Scientist: The target is an Actinomycetes protein containing a dimethylamine monooxygenase subunit DmmA-like C-terminal domain. Our 85-residue minibinder faces a site made mostly of loops and strands.

Target: MTTVEIAETAATEVRLGLPHWPAVPEPVDPSAATVLVLALGGHPRTAEVAGAWVREAEGRVPTRLVVADDLVTGHDDVAAALDAVRVGVRIMVVGPQHDVLLTLARCRAHGASGAELRAFVVDAVGPTDLPVYCAHCRATHRLHGEPGGTAVCPGCTRLLEIHPHHSAVRGSFLASDTGAEPDTGAEPGEQAAA

Starting binder: SKRVQFGFILYMLRKLSSGEISPETAKRVLEQVVRDAREEGISDEMIKVLVVEALVHLGDTSIVPKLVKIMSDLGLDIREKIPFQ

The predicted pose of the binder on its target:
Amino acid sequence: MTTVEIAETAATEVRLGLPHWPAVPEPVDPSAATVLVLALGGHPRTAEVAGAWVREAEGRVPTRLVVADDLVTGHDDVAAALDAVRVGVRIMVVGPQHDVLLTLARCRAHGASGAELRAFVVDAVGPTDLPVYCAHCRATHRLHGEPGGTAVCPGCTRLLEIHPHHSAVRGSFLASDTGAEPDTGAEPGEQAAA
Amino acid sequence: SKRVQFGFILYMLRKLSSGEISPETAKRVLEQVVRDAREEGISDEMIKVLVVEALVHLGDTSIVPKLVKIMSDLGLDIREKIPFQ
């Protein structure tokens, strides 16, 4: 294994299970037979990207847009759209990282292949909201942070490490207890002032 | 993939070895790792191989009783695959 291959392998192993996002929205694939655009989370950049994809596609192939500003309230619209897709579709997903990761997992659960999926994440720079599965309370939470960082679990109050491990099937990062007490609101100075 | 699962298993075994996580926490995490691997189509025999290979790579024999217990609780007997126990 050469130095370049070792560095690539080491970076891949360190980042195993980490998603990677394009820096700019990909164009609509000209070979697509149909296009489904999923616009998530209500971010202004989401609307801009989704609109551009729709405009690019709608004159050439059957094109559908689903807007889900909130994944819970938009769940059925997304499900209905996914149930209607056929071979040759390109499913183009745009939104904040949390929503995109969970929605890509839903697409895969409906049988979409990696070749049929394209994504653009509007908040890919810096810490962001992530879908985080707590191994202790066994629930997925929307937590702000980054892989390798920490966050307090809203289900069980543990201080979690967000592991550098994402499951494409679950759509979430895995997290578990650091063993440290959360640093939340207990300041010696405030106690003295009381 | 098997390479992704191996890397993360080794990551968690290092934490168990250093005492950074408890055996109970390691069990909770490894339970989910096993579920994720099964969802990817990795057989139980291969999961046991990946765990033992990570153990061998780590080289810390002191965690073997803990790891055997954890995996047994998850329904996976790794004892026959361990080359040094």
């Amino acid at each position: 294994m050469t130095t370049v291959e070792i560095a690539e392998t080491a970076a891949t192993e360190v980042r195993l299970g980490l998603p990677h996002w394009p820096a700019v929205p990909e164009p609509v694939d000209p070979s697509a037979a149909t296009v489904l655009v999923l616009a998530l989370g209500g971010h202004p950049r989401t609307a801009e990207v989704a609109g551009a994809w729709v405009r690019e596609a709608e004159g050439r192939v059957p094109t559908r847009l689903v807007v889900a500003d909130d994944l819970v309230t938009g769940h059925d619209d997304v499900a209905a759209a996914l149930d209607a897709v056929r071979v040759g579709v390109r499913i183009m997903v745009v939104g904040p990282q949390h929503d995109v990761l969970l929605t890509l997992a839903r697409c895969r659960a409906h049988g979409a292949s990696g070749a049929e999926l394209r994504a653009f994440v509007v908040d890919a720079v810096g810490p962001t909201d992530l879908p985080v599965y707590c191994a202790h309370c066994r629930a997925t939470h929307r937590l702000h942070g980054e892989p390798g960082g920490t966050a307090v679990c809203p289900g069980c109050t543990r201080l979690l490490e967000i592991h550098p491990h994402h499951s494409a099937v679950r759509g979430s990062f895995l997290a578990s207890d650091t063993g440290a007490e959360p640093d939340t609101g207990a300041e010696p100075g405030e106690q003295a002032a009381a | 993939s098997k390479r992704v699962q191996f890397g993360f298993i080794l990551y968690m075994l290092r934490k168990l070895s250093s005492g950074e996580i408890s055996p109970e926490t390691a069990k909770r995490v490894l339970e989910q790792v096993v579920r994720d691997a099964r969802e990817e189509g990795i057989s139980d025999e291969m999961i046991k191989v990946l765990v033992v290979e990570a153990l061998v790579h780590l080289g810390d024999t002191s965690i073997v009783p803990k790891l055997v217990k954890i995996m047994s609780d998850l329904g996976l007997d790794i004892r026959e695959k361990i080359p040094f126990q």

Colleague: All the structures and binding effects here are computed predictions, not laboratory measurements. Each trial is built on, and compared with, the best design so far, the reference.

Scientist: Binder Gln5, in helix 1, grazes target His165, and Asp36, in helix 2, forms a salt bridge with target Arg170. Which way does binding move with Q5I+D36E?

Colleague: Predicted binding deteriorates sharply. No reliable pose emerges, so contacts cannot tell us which swap is responsible.

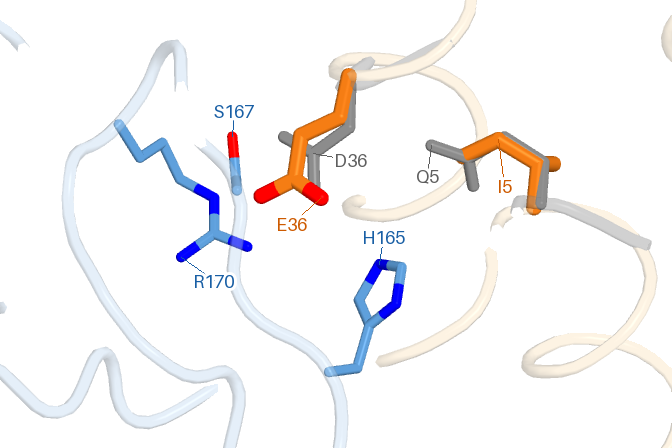
Q5I+D36E is laid onto the reference pose near target His165, Ser167 and Arg170, with old side chains gray, new ones orange and target residues blue. These views use one predicted model apiece and draw its polar contacts as dashes; the discussion ignores those that don't recur across predictions.

Scientist: What would you expect from R3L+Y11E+R28S? Binder Arg3 pairs with target Glu13, Tyr11 hydrogen-bonds to Glu161 and lies against His163 and Pro164, and Arg28 contacts Ala135 and the His136 backbone.

Colleague: Expect much weaker binding, with no dependable pose. Replacing several contacting side chains together probably removes too much support.

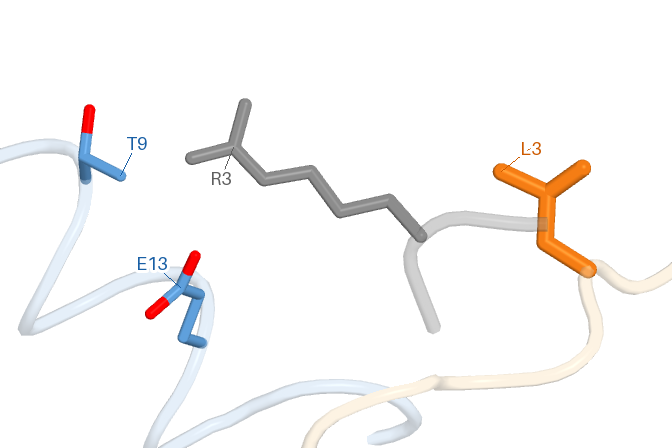
R3L is overlaid on the reference pose near target Thr9 and Glu13.

Scientist: Is K15T+Q32N+D36E harmful or helpful? Besides Asp36, it replaces binder Lys15, paired with target Glu161, and Gln32, which touches target Tyr133, Arg170 and Leu174.

Colleague: Very harmful, by prediction, and the binder's placement is uncertain. Changing these side chains' reach may disrupt their polar contacts.

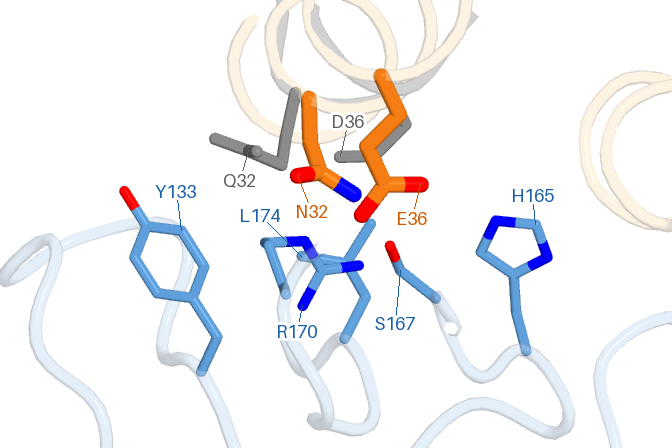
Q32N+D36E is overlaid on the reference pose near target Tyr133, Arg170 and Leu174.

Scientist: Binder Thr25 and Arg28 both meet target His136, while Asp36 holds target Arg170. Where does T25Y+R28K+D36E take binding?

Colleague: Far downward in the prediction, again without a trustworthy pose. The recurring D36E is suspect, but it never appears alone.

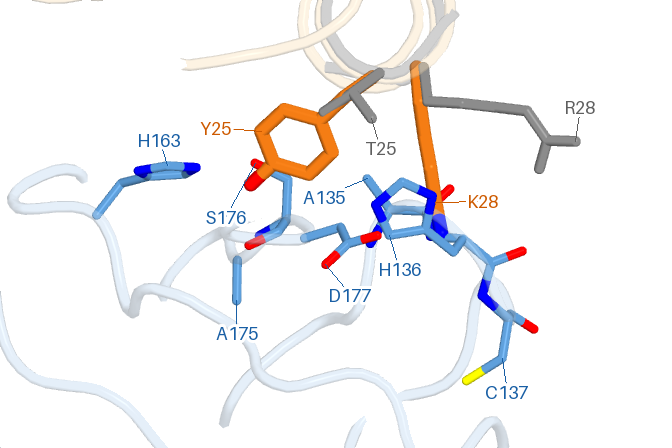
T25Y+R28K is overlaid on the reference pose near target Ala135, His136 and His163.

Scientist: What should I expect from R28L+R35E+E53S? Binder Arg28 sits near target Arg138, Arg35 brushes target Tyr133, and Glu53, in helix 3, has no stable partner.

Colleague: Expect stronger binding, probably, and this becomes the reference. The pose shifts: Leu28 rests on target His136, Glu35 pairs with Arg170, and Ser53 skims Thr3. Binder Asp36 gains a hydrogen bond to target Ser167. Less positive charge facing the target's arginines plausibly helps, though no swap is isolated.

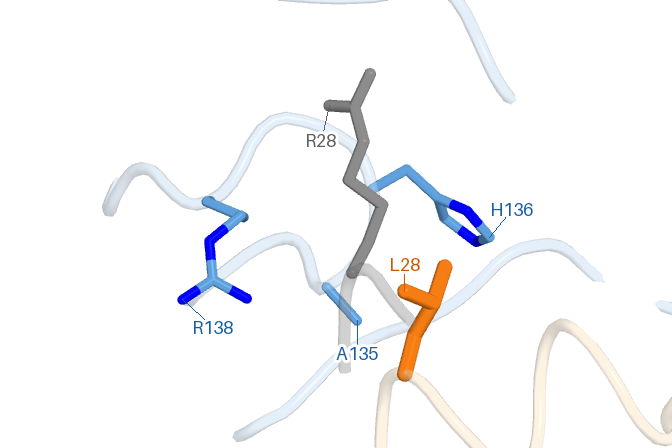
R28L is shown beside target Ala135, His136 and Arg138.

Scientist: Binder Val4 lies against target Gly17, and Glu40 against target Val169. Does V4T+E40A help or harm?

Colleague: It is predicted to help, and both swaps carry forward. Thr4 keeps its contact, while Ala40 hardly reaches Val169. Binder Tyr11, Met12 and His57 gain packing against target Leu16, His163 and Ala11, respectively, so the benefit may be indirect.

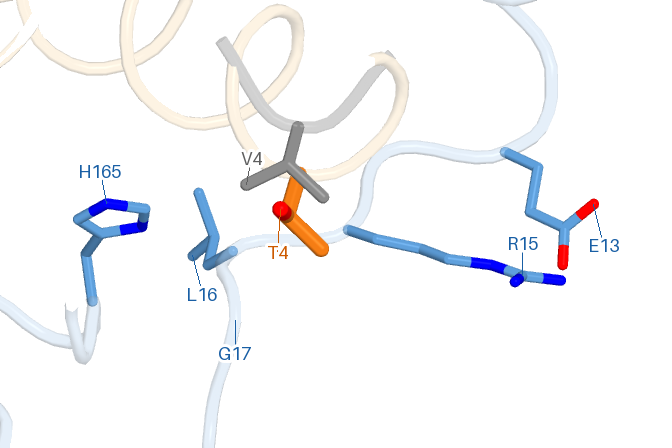
V4T is shown near target Arg15, Leu16 and Gly17.

Scientist: Binder Gln32 now hydrogen-bonds to target Tyr133 and Arg170, and Ala40 grazes Val169. Which direction for Q32A+A40Y?

Colleague: Modelled binding improves, giving a new reference. Ala32 touches target Leu174 and bonds to Arg170 through its own backbone. Tyr40 covers target Ala168 and Val169, hydrogen-bonding to the Ala168 backbone. Extra room around Arg170 or the added aromatic surface could explain it.

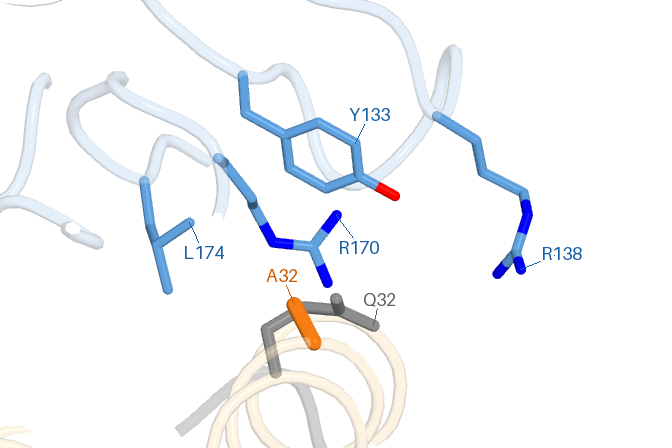
Q32A is shown with target Tyr133, Arg170 and Leu174.

Scientist: What would L28F+Y40V do? It replaces that tyrosine and binder Leu28, which rests on target Ala135 and His136.

Colleague: Expect roughly unchanged binding, so the reference stays. Phe28 keeps Ala135, and Val40 just reaches Val169. The tyrosine's contacts seem dispensable, unless the swaps offset each other.

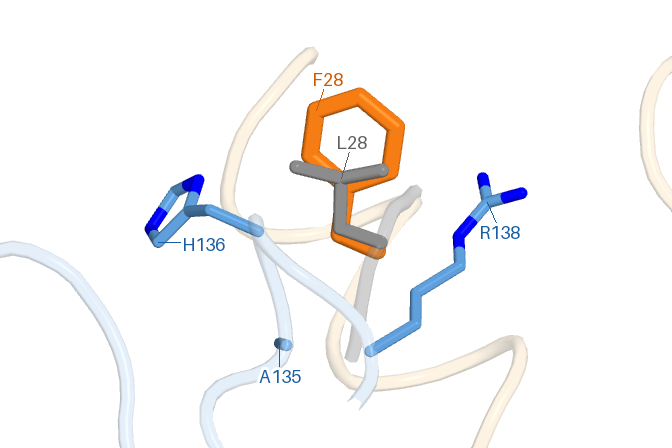
L28F is shown beside target Ala135, His136 and Arg138.

Scientist: Binder Ser22, in a loop, meets target Glu181, and Ala32 sits by target Arg170 and Leu174. Is S22I+A32D helpful or harmful?

Colleague: Severely harmful in the prediction. Ile22 only brushes target Ala180. Asp32 gains a salt bridge to Arg170, but binder Asp36 loses its packing there. Confining a charge against target Tyr133 and Leu174 may cost more than the bridge returns.

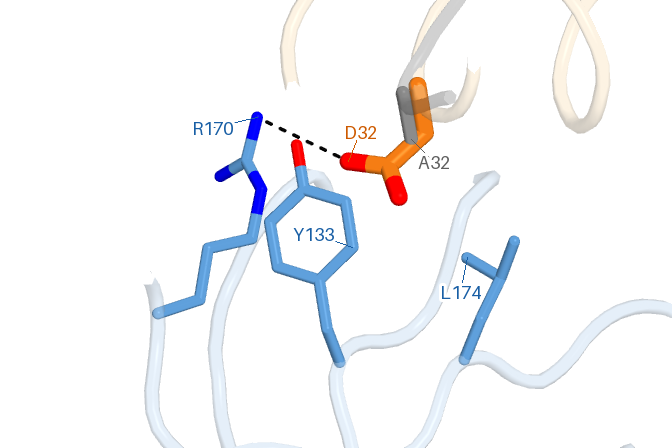
A32D is shown among target Tyr133, Arg170 and Leu174.

Scientist: How does binding change with M12F+I21Y+D36Q? Binder Met12 touches target His163, Ile21 skims the target around Gly179, and Asp36 bonds to target Ser167 and Arg170.

Colleague: Computed binding drops steeply, and the pose moves. Phe12 has no lasting contact, Tyr21 grazes target His163 and Ser176, and Gln36 merely leans on Ser167. Neutral glutamine cannot keep the salt bridge, which likely contributes.

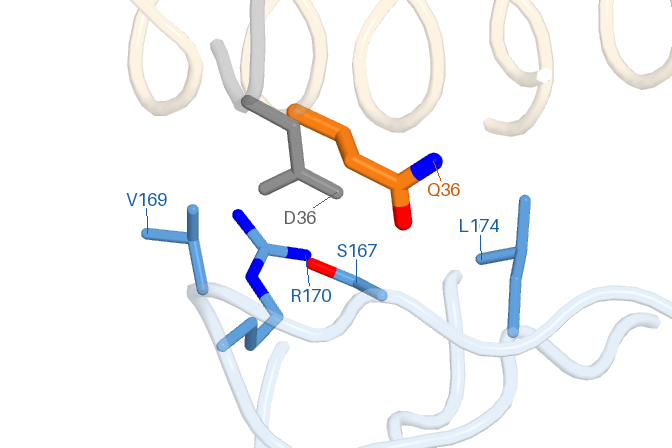
D36Q is shown with target Ser167, Val169 and Arg170.

Scientist: Binder Phe8 nestles among target His163, His165 and Leu174, with Gln5 just reaching His165. Your expectation for Q5L+F8Q?

Colleague: Expect far weaker binding. Leu5 finds no steady partner, and Gln8 retains only His165. A flexible amide is probably a poor substitute for a ring spanning that patch.

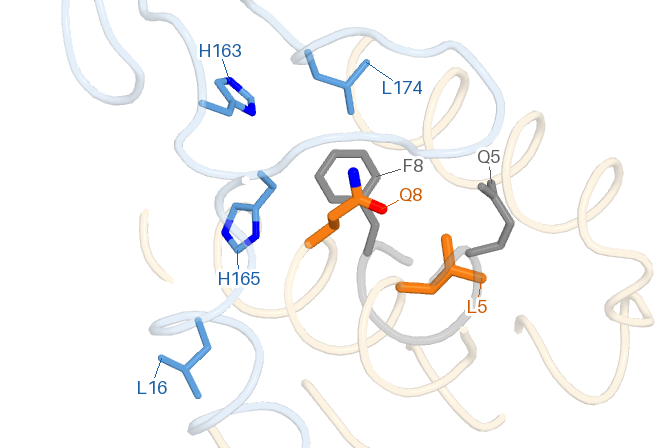
Q5L+F8Q is shown near target His163, His165 and Leu174.

Scientist: Would T25K+L28R harm or help, where binder Thr25 and Leu28 lie against target His136?

Colleague: It is predicted to harm greatly. In a shifted pose, Lys25 pairs with target Glu161 and Arg28 with Asp177, while binder Tyr11 loses its Glu161 hydrogen bond. The new charges may pull the binder out of a better arrangement.

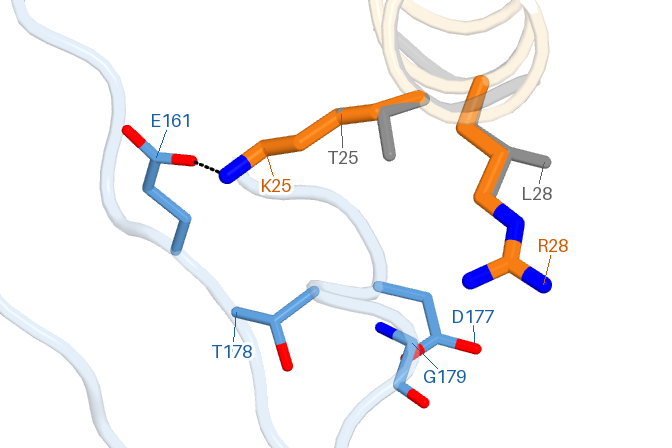
T25K+L28R is shown near target Glu161 and Asp177, with the old binder laid onto the new pose.

Scientist: Binder Leu10 has no regular contact, Met12 meets target His163, and Tyr40 covers target Ala168 and Val169. Which way with L10S+M12V+Y40L?

Colleague: No clear change is predicted, and the reference stands. Ser10 and Val12 make no steady contact, while Leu40 keeps Val169. Met12's packing appears nonessential.

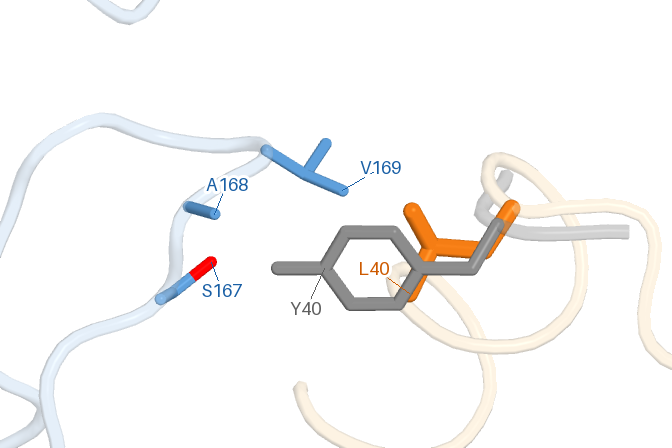
Y40L is shown beside target Ser167, Ala168 and Val169.

Scientist: What do you expect of T4E+Q5Y+K15R? Binder Thr4 touches target Gly17, Gln5 brushes His165, and Lys15 pairs with Glu161.

Colleague: Expect weaker binding, likely. Glu4 and Arg15 keep those partners, and Tyr5 settles against His165. However, binder Tyr11 loses target Leu16, Met12 loses His163, and Tyr40 loses its hydrogen bond. The larger side chains may disturb the fit, but similar losses are tolerated in other trials, so the cause is unclear.

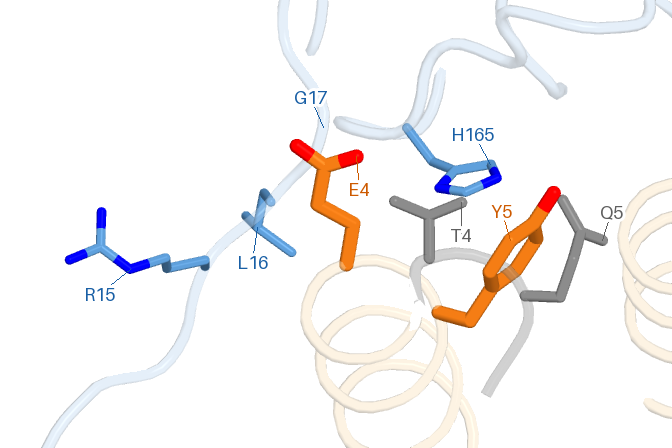
T4E+Q5Y is shown near target Leu16, Gly17 and His165.

Scientist: Is R3K+E20D+V29M helpful or harmful? Binder Arg3 lies against target Arg15, Glu20 skims the target's Thr178 to Ala180, and Val29 lightly touches target Ala135, His163 and Ser176.

Colleague: Strongly harmful, as modelled. Lys3 pairs with target Glu13, Asp20 grazes Ala180, and Met29 presses on His163, Leu174 and Ser176. Binder Thr4, Tyr11 and Met12 lose packing, so methionine may crowd helix 1, though the swaps cannot be separated.

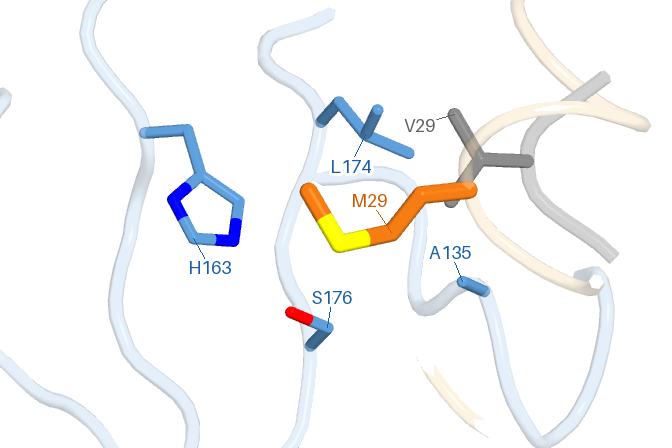
V29M is shown among target Ala135, His163, Leu174 and Ser176.

Scientist: Which design is best overall?

Colleague: The one carrying V4T+R28L+Q32A+R35E+E40Y+E53S. It ranks far above the start, with a confidently predicted interface.

Its sequence: SKRTQFGFILYMLRKLSSGEISPETAKLVLEAVVEDAREYGISDEMIKVLVVSALVHLGDTSIVPKLVKIMSDLGLDIREKIPFQ

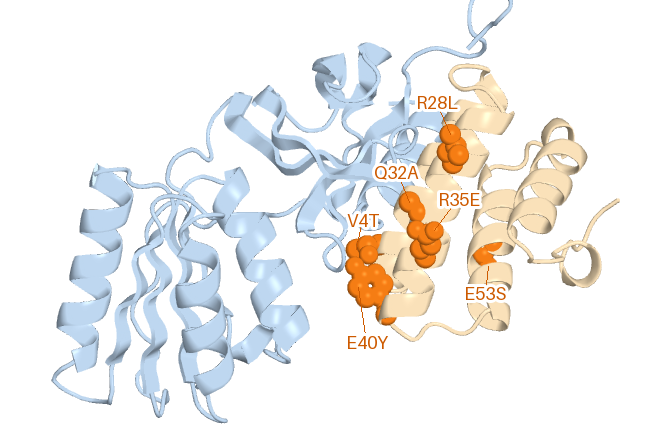
The final complex shows the target in pale blue and the binder in pale orange, with side chains changed from the start as orange spheres.

Scientist: So what does this target want from a binder?

Colleague: On helix 1, the predictions favor aromatic Phe8 and Tyr11 around target His163, a small residue at position 4 against target Gly17, and positive Lys15 opposite target Glu161. On helix 2, they favor acids facing the target's arginines: Glu31 for Arg138, and Glu35 and Asp36 for Arg170. They also prefer a hydrophobic residue at binder position 28 and a small, uncharged one at 32, while 12 and 40 are more tolerant.

Because the swaps come in groups, the cautions are inferences. The predictions favor keeping Phe8 and Asp36, and avoiding positive charge at 25 and 28, bulk at 29 and an acid at 32, even when these offer new contacts.